Mutating a minibinder against the Htaa protein of Rhodococcus koreensis

Target, the Htaa protein or one domain of it: MDAGAGLHWAFRESFREYVTAIDDGRIDRRQVDLDAMGRFVFRRSGRSSRSLWVFEGRVDFWAHFGVLNFSLYDVCIEFGPRPCISVGPQTREKERVVLAELEEVAAQVPGTHEFTAMLTADGARVLGGVYSVGDPLERLTVSPVGCSLSRD

Starting binder, 74 residues: SREAIRDGIPFVNALMKQKFIEKFGEESEEIFEGKDIDDFTDEEIEAISKKDPEFAELFKKLKKEMKKLKKKLQ

The predicted pose of the binder on its target:
């Protein structure tokens, strides 16, 4: 539990609600916990470095006979002049997808990192182009020590 | 919730439009402009079936499902 930092991220609440409202809708988690607020918790990988945080686990969203098919996996946060969060290639994609640009904000819990997230053009595209570039995703929290909120 | 369904319907329409364009080419985009999945007529779906019957069956299933979802919104 306290082996490393975790990413707490709901992604987008309305998207999650939609998928669960569909008859064949599923949200499958593999090596991803839920925290007390219902956010996905991705554990930090030992492959992380100072400028690149790599997270383990996978969340698959499925609905409408596979027409809706999106996955959060191989999640990475890249630091630098334009911090961003990216995921592994989606169905029929050959490249990683940079989902959102991040902006660090003041953390409420000492020792954590908090970010606002704004959808990129690539992120909007893989989500069907319904959302606009710059639309907000849910706020991210990254803990450098196994998230204390998950120790319930 | 009704709000999640209302907001999700445009998302599914956009995904199906992308699949349609991937299947039939960019010039097919105009066929989908201004339409939801459930607005397609039997004649239009038959035209799809002549080109790709399996895709047309998916289209029919989704059309029925979208109609059900919209009825929940009244």
């Amino acid at each position: 539990m306290d082996a490393g930092a975790g990413l707490h991220w709901a992604f987008r609440e309305s998207f999650r609600e939609y998928v669960t409202a569909i008859d064949d809708g599923r949200i499958d988690r593999r090596q991803v916990d839920l925290d007390a607020m219902g956010r996905f918790v991705f554990r930090r990988s030992g492959r992380s470095s100072r400028s690149l945080w790599v997270f383990e686990g996978r969340v698959d969203f499925w609905a409408h006979f596979g027409v809706l098919n999106f996955s959060l996996y191989d999640v990475c946060i890249e630091f630098g002049p334009r911090p961003c969060i990216s995921v592994g290639p989606q169905t029929r994609e050959k490249e990683r997808v940079v989902l959102a640009e991040l902006e660090e904000v003041a953390a409420q819990v000492p020792g954590t990192h908090e970010f606002t997230a704004m959808l990129t053009a690539d992120g909007a595209r893989v989500l069907g182009g319904v959302y606009s570039v710059g639309d907000p995703l849910e706020r991210l929290t990254v803990s450098p020590v196994g998230c204390s909120l998950s120790r319930d | 919730s009704r709000e999640a369904i209302r907001d999700g319907i445009p998302f599914v329409n956009a995904l199906m439009k992308q699949k349609f364009i991937e299947k039939f080419g960019e010039e097919s985009e105009e066929i989908f402009e201004g339409k939801d999945i459930d607005d397609f007529t039997d004649e239009e779906i038959e035209a799809i079936s002549k080109k790709d019957p399996e895709f047309a069956e998916l289209f029919k299933k989704l059309k029925k499902e979208m109609k059900k979802l919209k009825k929940k919104l009244q």

The site combines nonpolar target residues, including Tyr18, Phe65, Val67, Leu68 and Leu127, with His64 and the acidic loop residues Asp23 and Asp24. The binder faces it with helices 1 and 4. All structures and binding outcomes here are computed, not measured. Every mutation is made in the binder, and each design is built on and compared with the best design so far.

1. Gly8, in helix 1, only grazes target Tyr18. On the matter of Gly8 to Tyr, predicted binding improves, and the mutation is kept. The ring lies against target Ser14, Phe15, Tyr18 and Tyr131, with hydrogen bonds to Ser14, Tyr131 and the Phe15 backbone. It probably fills space that glycine leaves empty.

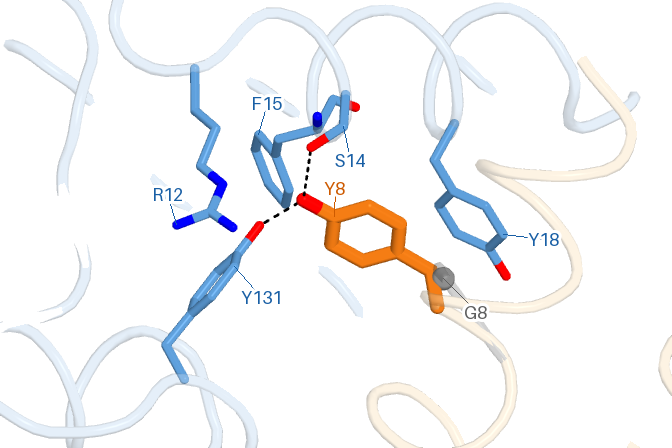
Gly8 to Tyr beside target Ser14, Phe15, Tyr18 and Tyr131, with the old side chain gray, the new one orange and target residues blue. The close-ups each come from a single predicted structure, whose polar contacts are dashed; a bond that most other predictions lack is treated as absent in the text.

2. Glu65, in helix 4, hydrogen bonds to target His64 and rests on His64 and Phe65, close to the like charges of Asp23 and Asp24. Glu65 to Arg appears detrimental to predicted binding. Arginine keeps the hydrogen bond and packing and adds a salt bridge to target Asp24, so local contacts do not explain the decline. Binder Ala4 and Val12 lose target Tyr18, which may offset the charge pairing.

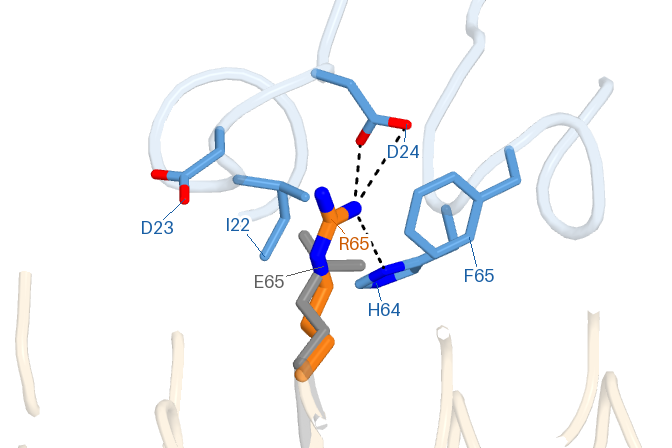
Glu65 to Arg near target Asp23, Asp24, His64 and Phe65.

3. Leu15, in helix 1, nestles against target Val67, Leu68 and Gly128. Binding is modelled for Leu15 to Phe, which hurts it greatly. The ring reaches target Leu127 but gives up Val67, and binder Val12 loses target Tyr18. A rigid ring may fit here less well than branched leucine.

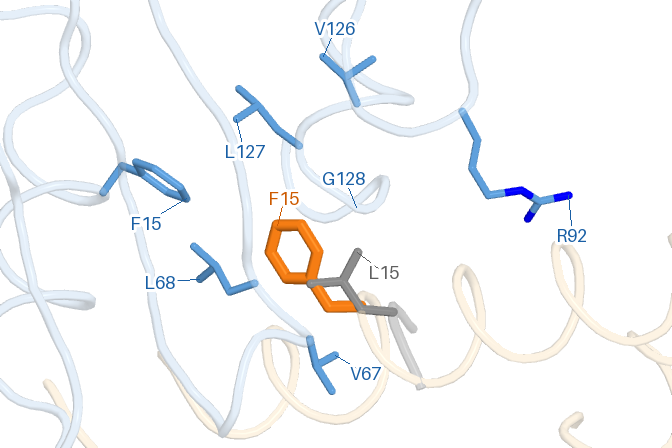
Leu15 to Phe among target Val67, Leu68, Leu127 and Gly128.

4. Ile5, in helix 1, brushes target Tyr18, while Tyr8 has the contacts gained in design 1. With Ile5 to Tyr and Tyr8 to Leu, predicted binding suffers badly. Tyr5 only skims target Ala21, and Leu8 meets target Tyr18 and Ile22 without hydrogen bonding. The lost Tyr8 contacts are a plausible cause, though either mutation could contribute.

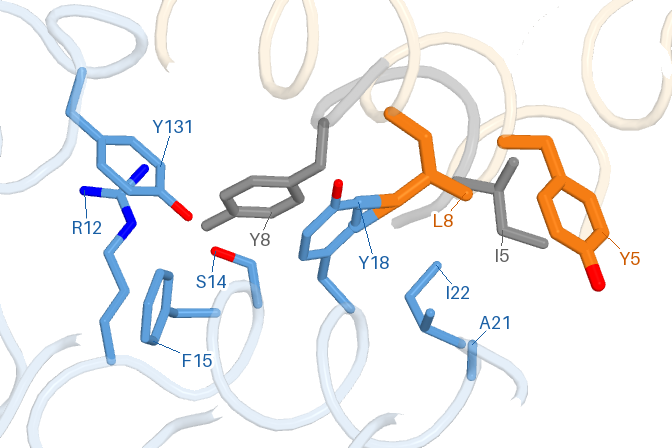
Ile5 to Tyr and Tyr8 to Leu near target Ser14, Tyr18, Ala21 and Ile22.

5. Val12, in helix 1, touches target Tyr18 and His64, while Ser49, in helix 3, has no lasting target contact. Val12 to Ile with Ser49 to Ala appears inconsequential for predicted binding, and neither is kept. The larger Ile12 also reaches target Leu68, to no evident advantage, and Ala49 stays out of the interface.

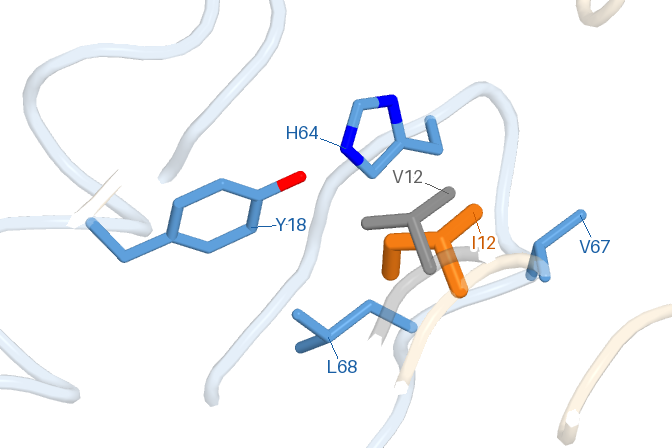
Val12 to Ile beside target Tyr18, His64 and Leu68.

6. Leu58, in helix 4, covers target Phe65 and Val67, and Glu65 sits by target His64 and the acidic loop. Binding is modelled for Leu58 to Gln with Glu65 to Arg, which hurts it severely. Arg65 again pairs with target Asp24, while Gln58 trades its packing for a hydrogen bond to the target Phe65 backbone. The drop exceeds that for Arg65 alone, suggesting that position 58 needs a nonpolar side chain.

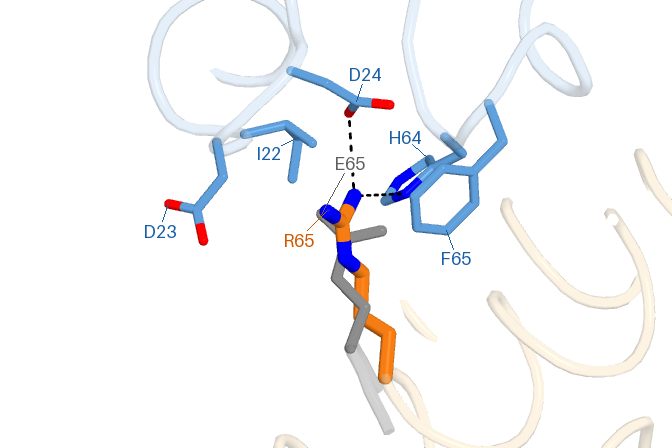
Glu65 to Arg near target Asp24, His64 and Phe65.

7. Phe11, in helix 1, contacts target Phe15, Leu68, Leu127, Gly128 and Val130, and Glu65 still lies near the target aspartates. On the matter of Phe11 to Tyr with Glu65 to Gln, predicted binding improves, and both are kept. Tyr11 retains most of the packing and hydrogen bonds to the target Leu127 backbone. Neutral Gln65 removes the charge repulsion and hydrogen bonds to target Asp24 and His64. Either change could account for the gain.

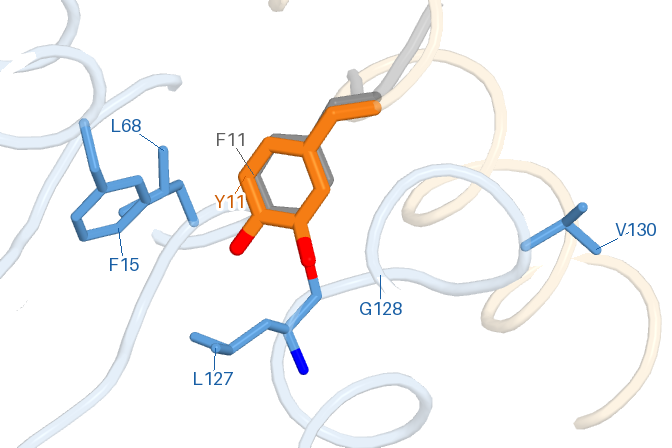
Phe11 to Tyr among target Phe15, Leu68, Leu127, Gly128 and Val130.

8. Val12 still touches target Tyr18 and His64, while Glu46, in helix 3, makes no stable target contact. Val12 to Ile with Glu46 to Ala appears to leave predicted binding about the same, so both are set aside. Ile12 again adds target Leu68 and Ala46 adds nothing, suggesting that the extra methyl group is simply tolerated.

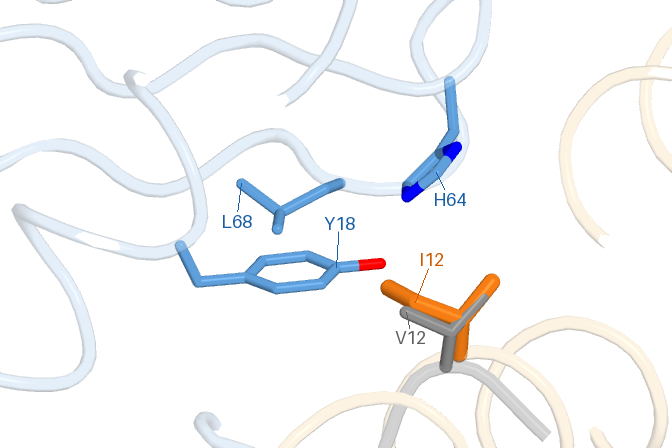
Val12 to Ile against target Tyr18, His64 and Leu68.

9. Pro10, in helix 1, has no regular contact with the target, and Lys61, in helix 4, lies against target Phe65. Binding is modelled for Pro10 to Trp with Lys61 to Asn, which hurts it greatly. Trp10 finds no partner and Asn61 still touches Phe65, so these contacts explain little. Helix 1 may be disturbed, since binder Ala4 and Val12 lose target Tyr18 and Tyr8 loses its hydrogen bond to target Ser14.

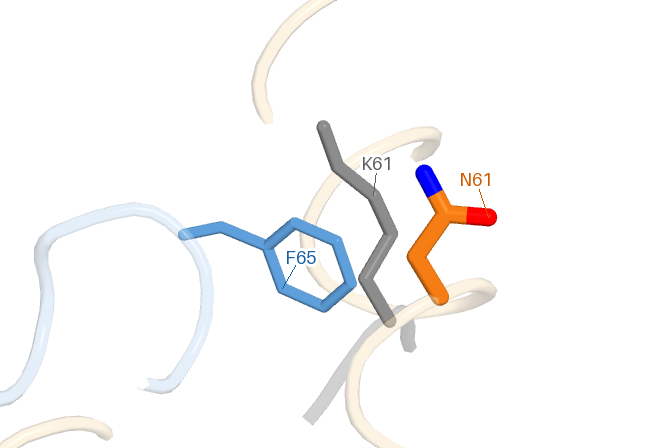
Lys61 to Asn beside target Phe65.

10. Ile5 makes only glancing contact with target Tyr18. On the matter of Ile5 to Lys, predicted binding suffers. Lysine touches Tyr18 just as lightly, while binder Ala4 loses that residue and Leu69 gains it. These small changes offer no clear explanation.

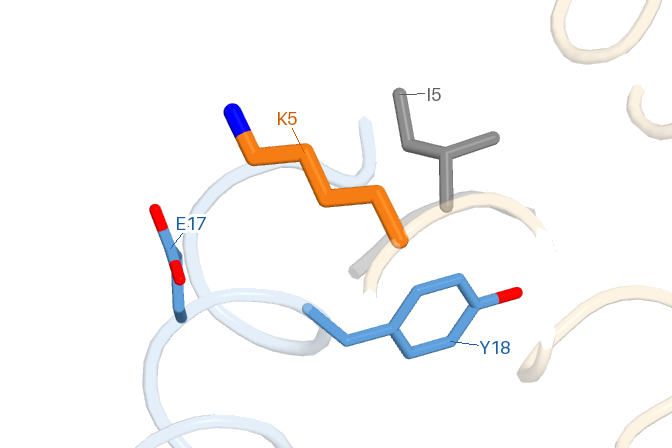
Ile5 to Lys near target Glu17 and Tyr18.

11. Leu15 contacts target Val67, Leu68 and Gly128, and Glu22, also in helix 1, forms a salt bridge with target Arg92. Leu15 to Val with Glu22 to Thr appears detrimental to predicted binding. The shorter Val15 reaches only Val67, and Thr22 loses Arg92. Reduced packing, the broken charge pair or both may be responsible.

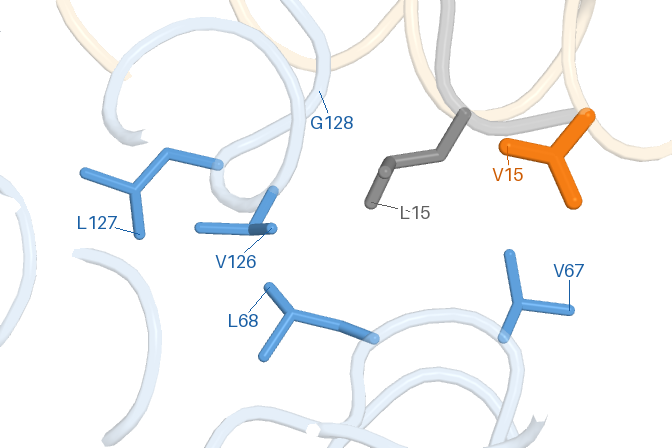
Leu15 to Val near target Val67, Leu68 and Gly128.

12. Leu15 again starts out against target Val67, Leu68 and Gly128. Binding is modelled for Leu15 to Tyr, which hurts it. Tyrosine keeps only Val67, while binder Tyr8 loses target Ser14 and Tyr11 loses target Leu68. As with phenylalanine, the ring seems a poor fit that unsettles its neighbours.

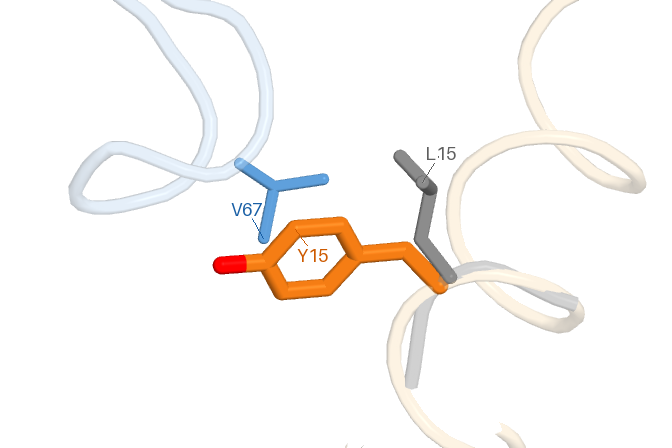
Leu15 to Tyr beside target Val67, with the old binder laid onto the new pose.

13. Gln18, in helix 1, lightly touches target Arg125 and Gly128, and Lys61 rests on target Phe65. With Gln18 to Thr and Lys61 to Trp, predicted binding suffers severely. The binder cannot be placed on the target with confidence, so there are no reliable new contacts and neither mutation can be singled out.

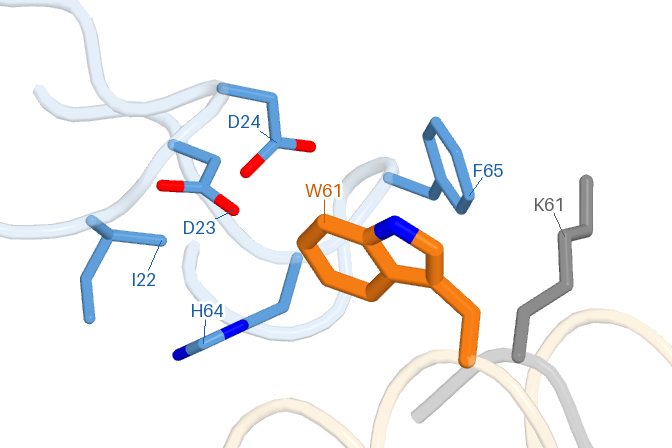
Lys61 to Trp with target Asp23, Asp24, His64 and Phe65.

14. Tyr8 lies against target Ser14, Phe15 and Tyr18, hydrogen bonding to Ser14 and the Phe15 backbone. Tyr8 to Leu, alone this time, appears detrimental to predicted binding. Leucine touches target Ser14, Tyr18 and Tyr131 but loses the hydrogen bonds, and binder Ala4 and Val12 part from Tyr18. Nonpolar bulk alone seems unable to replace tyrosine.

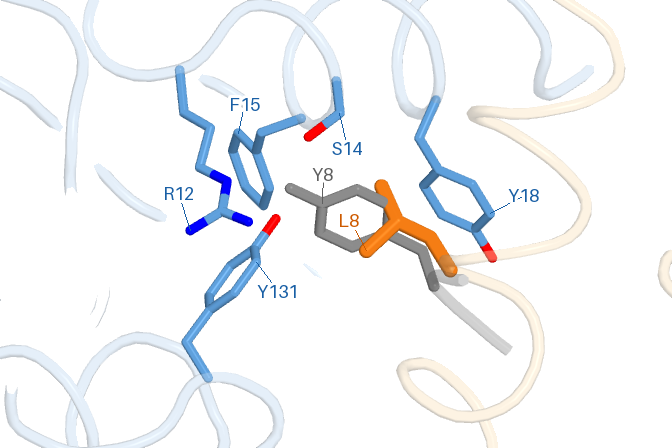
Tyr8 to Leu among target Ser14, Phe15, Tyr18 and Tyr131.

15. Leu15 sits on target Val67, Leu68 and Gly128, and Leu69, in helix 4, meets target Ile22. Binding is modelled for Leu15 to Gly with Leu69 to Val, which hurts it. Gly15 scarcely reaches Val67, and Val69 only skims target Tyr18, Ile22 and His64. New hydrogen bonds from binder Ser1 and Lys72 apparently cannot make up for the thinner packing.

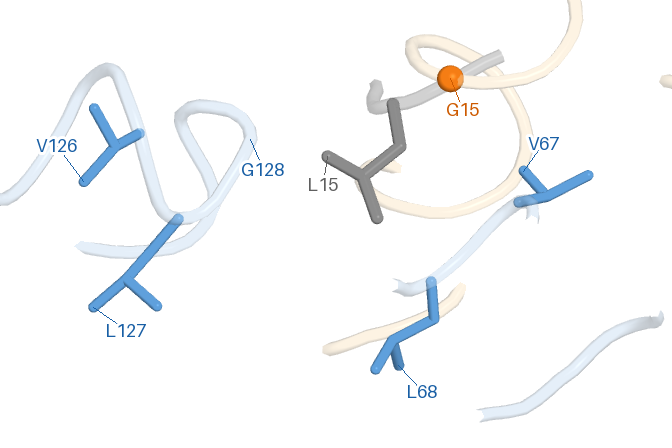
Leu15 to Gly near target Val67, Leu68 and Gly128.

16. Pro10 remains without a steady partner, and Val12 touches target Tyr18 and His64. On the matter of Pro10 to Lys with Val12 to Ile, predicted binding improves, and both are kept. Lys10 makes no lasting contact and Ile12 holds only His64, but the binder shifts. Its Tyr11 and Leu15 now meet target Tyr18, and Tyr8 exchanges target Ser14 for Ala21. Ile12 brought no gain in earlier pairings, so replacing a proline within helix 1 may matter, but Lys10 is not tested alone.

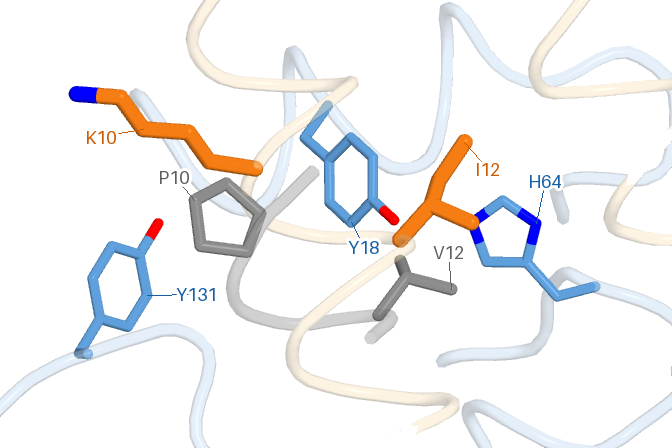
Val12 to Ile and Pro10 to Lys with target Tyr18, His64 and Tyr131.

17. Tyr11 now lies against target Tyr18 and Val130, while Ser28, in helix 2, has no steady target contact. Tyr11 to Phe with Ser28 to Ala appears strongly detrimental to predicted binding. The binder shifts again, with Phe11 on target Leu68, Leu127, Gly128 and Val130, and Leu15 losing target Tyr18 and Leu68. The Tyr11 hydroxyl may favor the previous arrangement, although an effect of Ala28, still outside the interface, cannot be excluded.

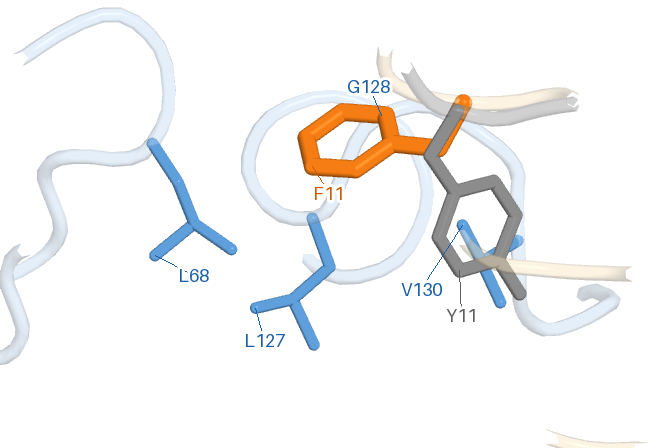
Tyr11 to Phe near target Leu68, Leu127, Gly128 and Val130, with the old binder laid onto the new pose.

18. Tyr8 now rests on target Tyr18 and Ala21. Binding is modelled for Tyr8 to Gly, which hurts it. Glycine offers only a backbone hydrogen bond to Tyr18, and the binder moves, pulling Tyr11 and Leu15 off that target residue. The Tyr8 ring probably helps to seat the whole helix.

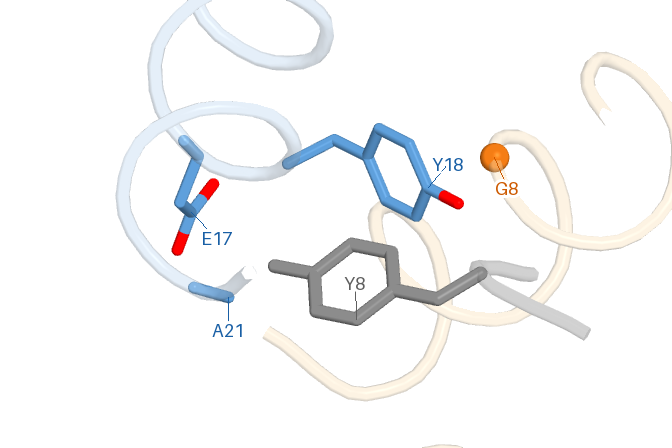
Tyr8 to Gly beside target Glu17, Tyr18 and Ala21.

Design 16 is the best overall, with a confidently modelled interface and far better predicted binding than the start. It carries Gly8 to Tyr, Pro10 to Lys, Phe11 to Tyr, Val12 to Ile and Glu65 to Gln.

Final binder: SREAIRDYIKYINALMKQKFIEKFGEESEEIFEGKDIDDFTDEEIEAISKKDPEFAELFKKLKKQMKKLKKKLQ

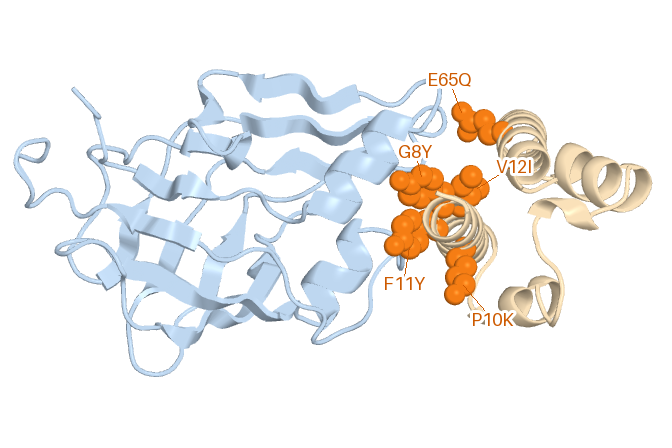
The final complex, with the target pale blue, the binder pale orange and side chains that differ from the start as orange spheres.

Against this target, the predictions favor a helix 1 that gathers Tyr8, Tyr11 and Leu15 around target Tyr18. Tyrosine at 8 outperforms both glycine and leucine, and leucine at 15, which also reaches target Leu68, Gly128 and Val130, outperforms aromatic rings. Tyrosine at 11 is supported only by paired mutations, as is Lys10 with Ile12, the latter resting on target His64. Binder Gln18 adds hydrogen bonds to the backbone of target Arg125 and Gly129.

On helix 4, the predictions favor nonpolar cover for target Phe65 and Val67, supplied by Leu58 and Leu62, with Lys61 also on Phe65. Neutral Gln65 hydrogen bonds to target Asp24 and His64, while binder Lys68 pairs with target Asp23. The predictions argue against arginine at 65 despite its salt bridge, lysine at 5 and rings at 15. Less certainly, since these mutations come in pairs, they also disfavor shrinking Leu15, making position 58 polar and putting asparagine or tryptophan at 61.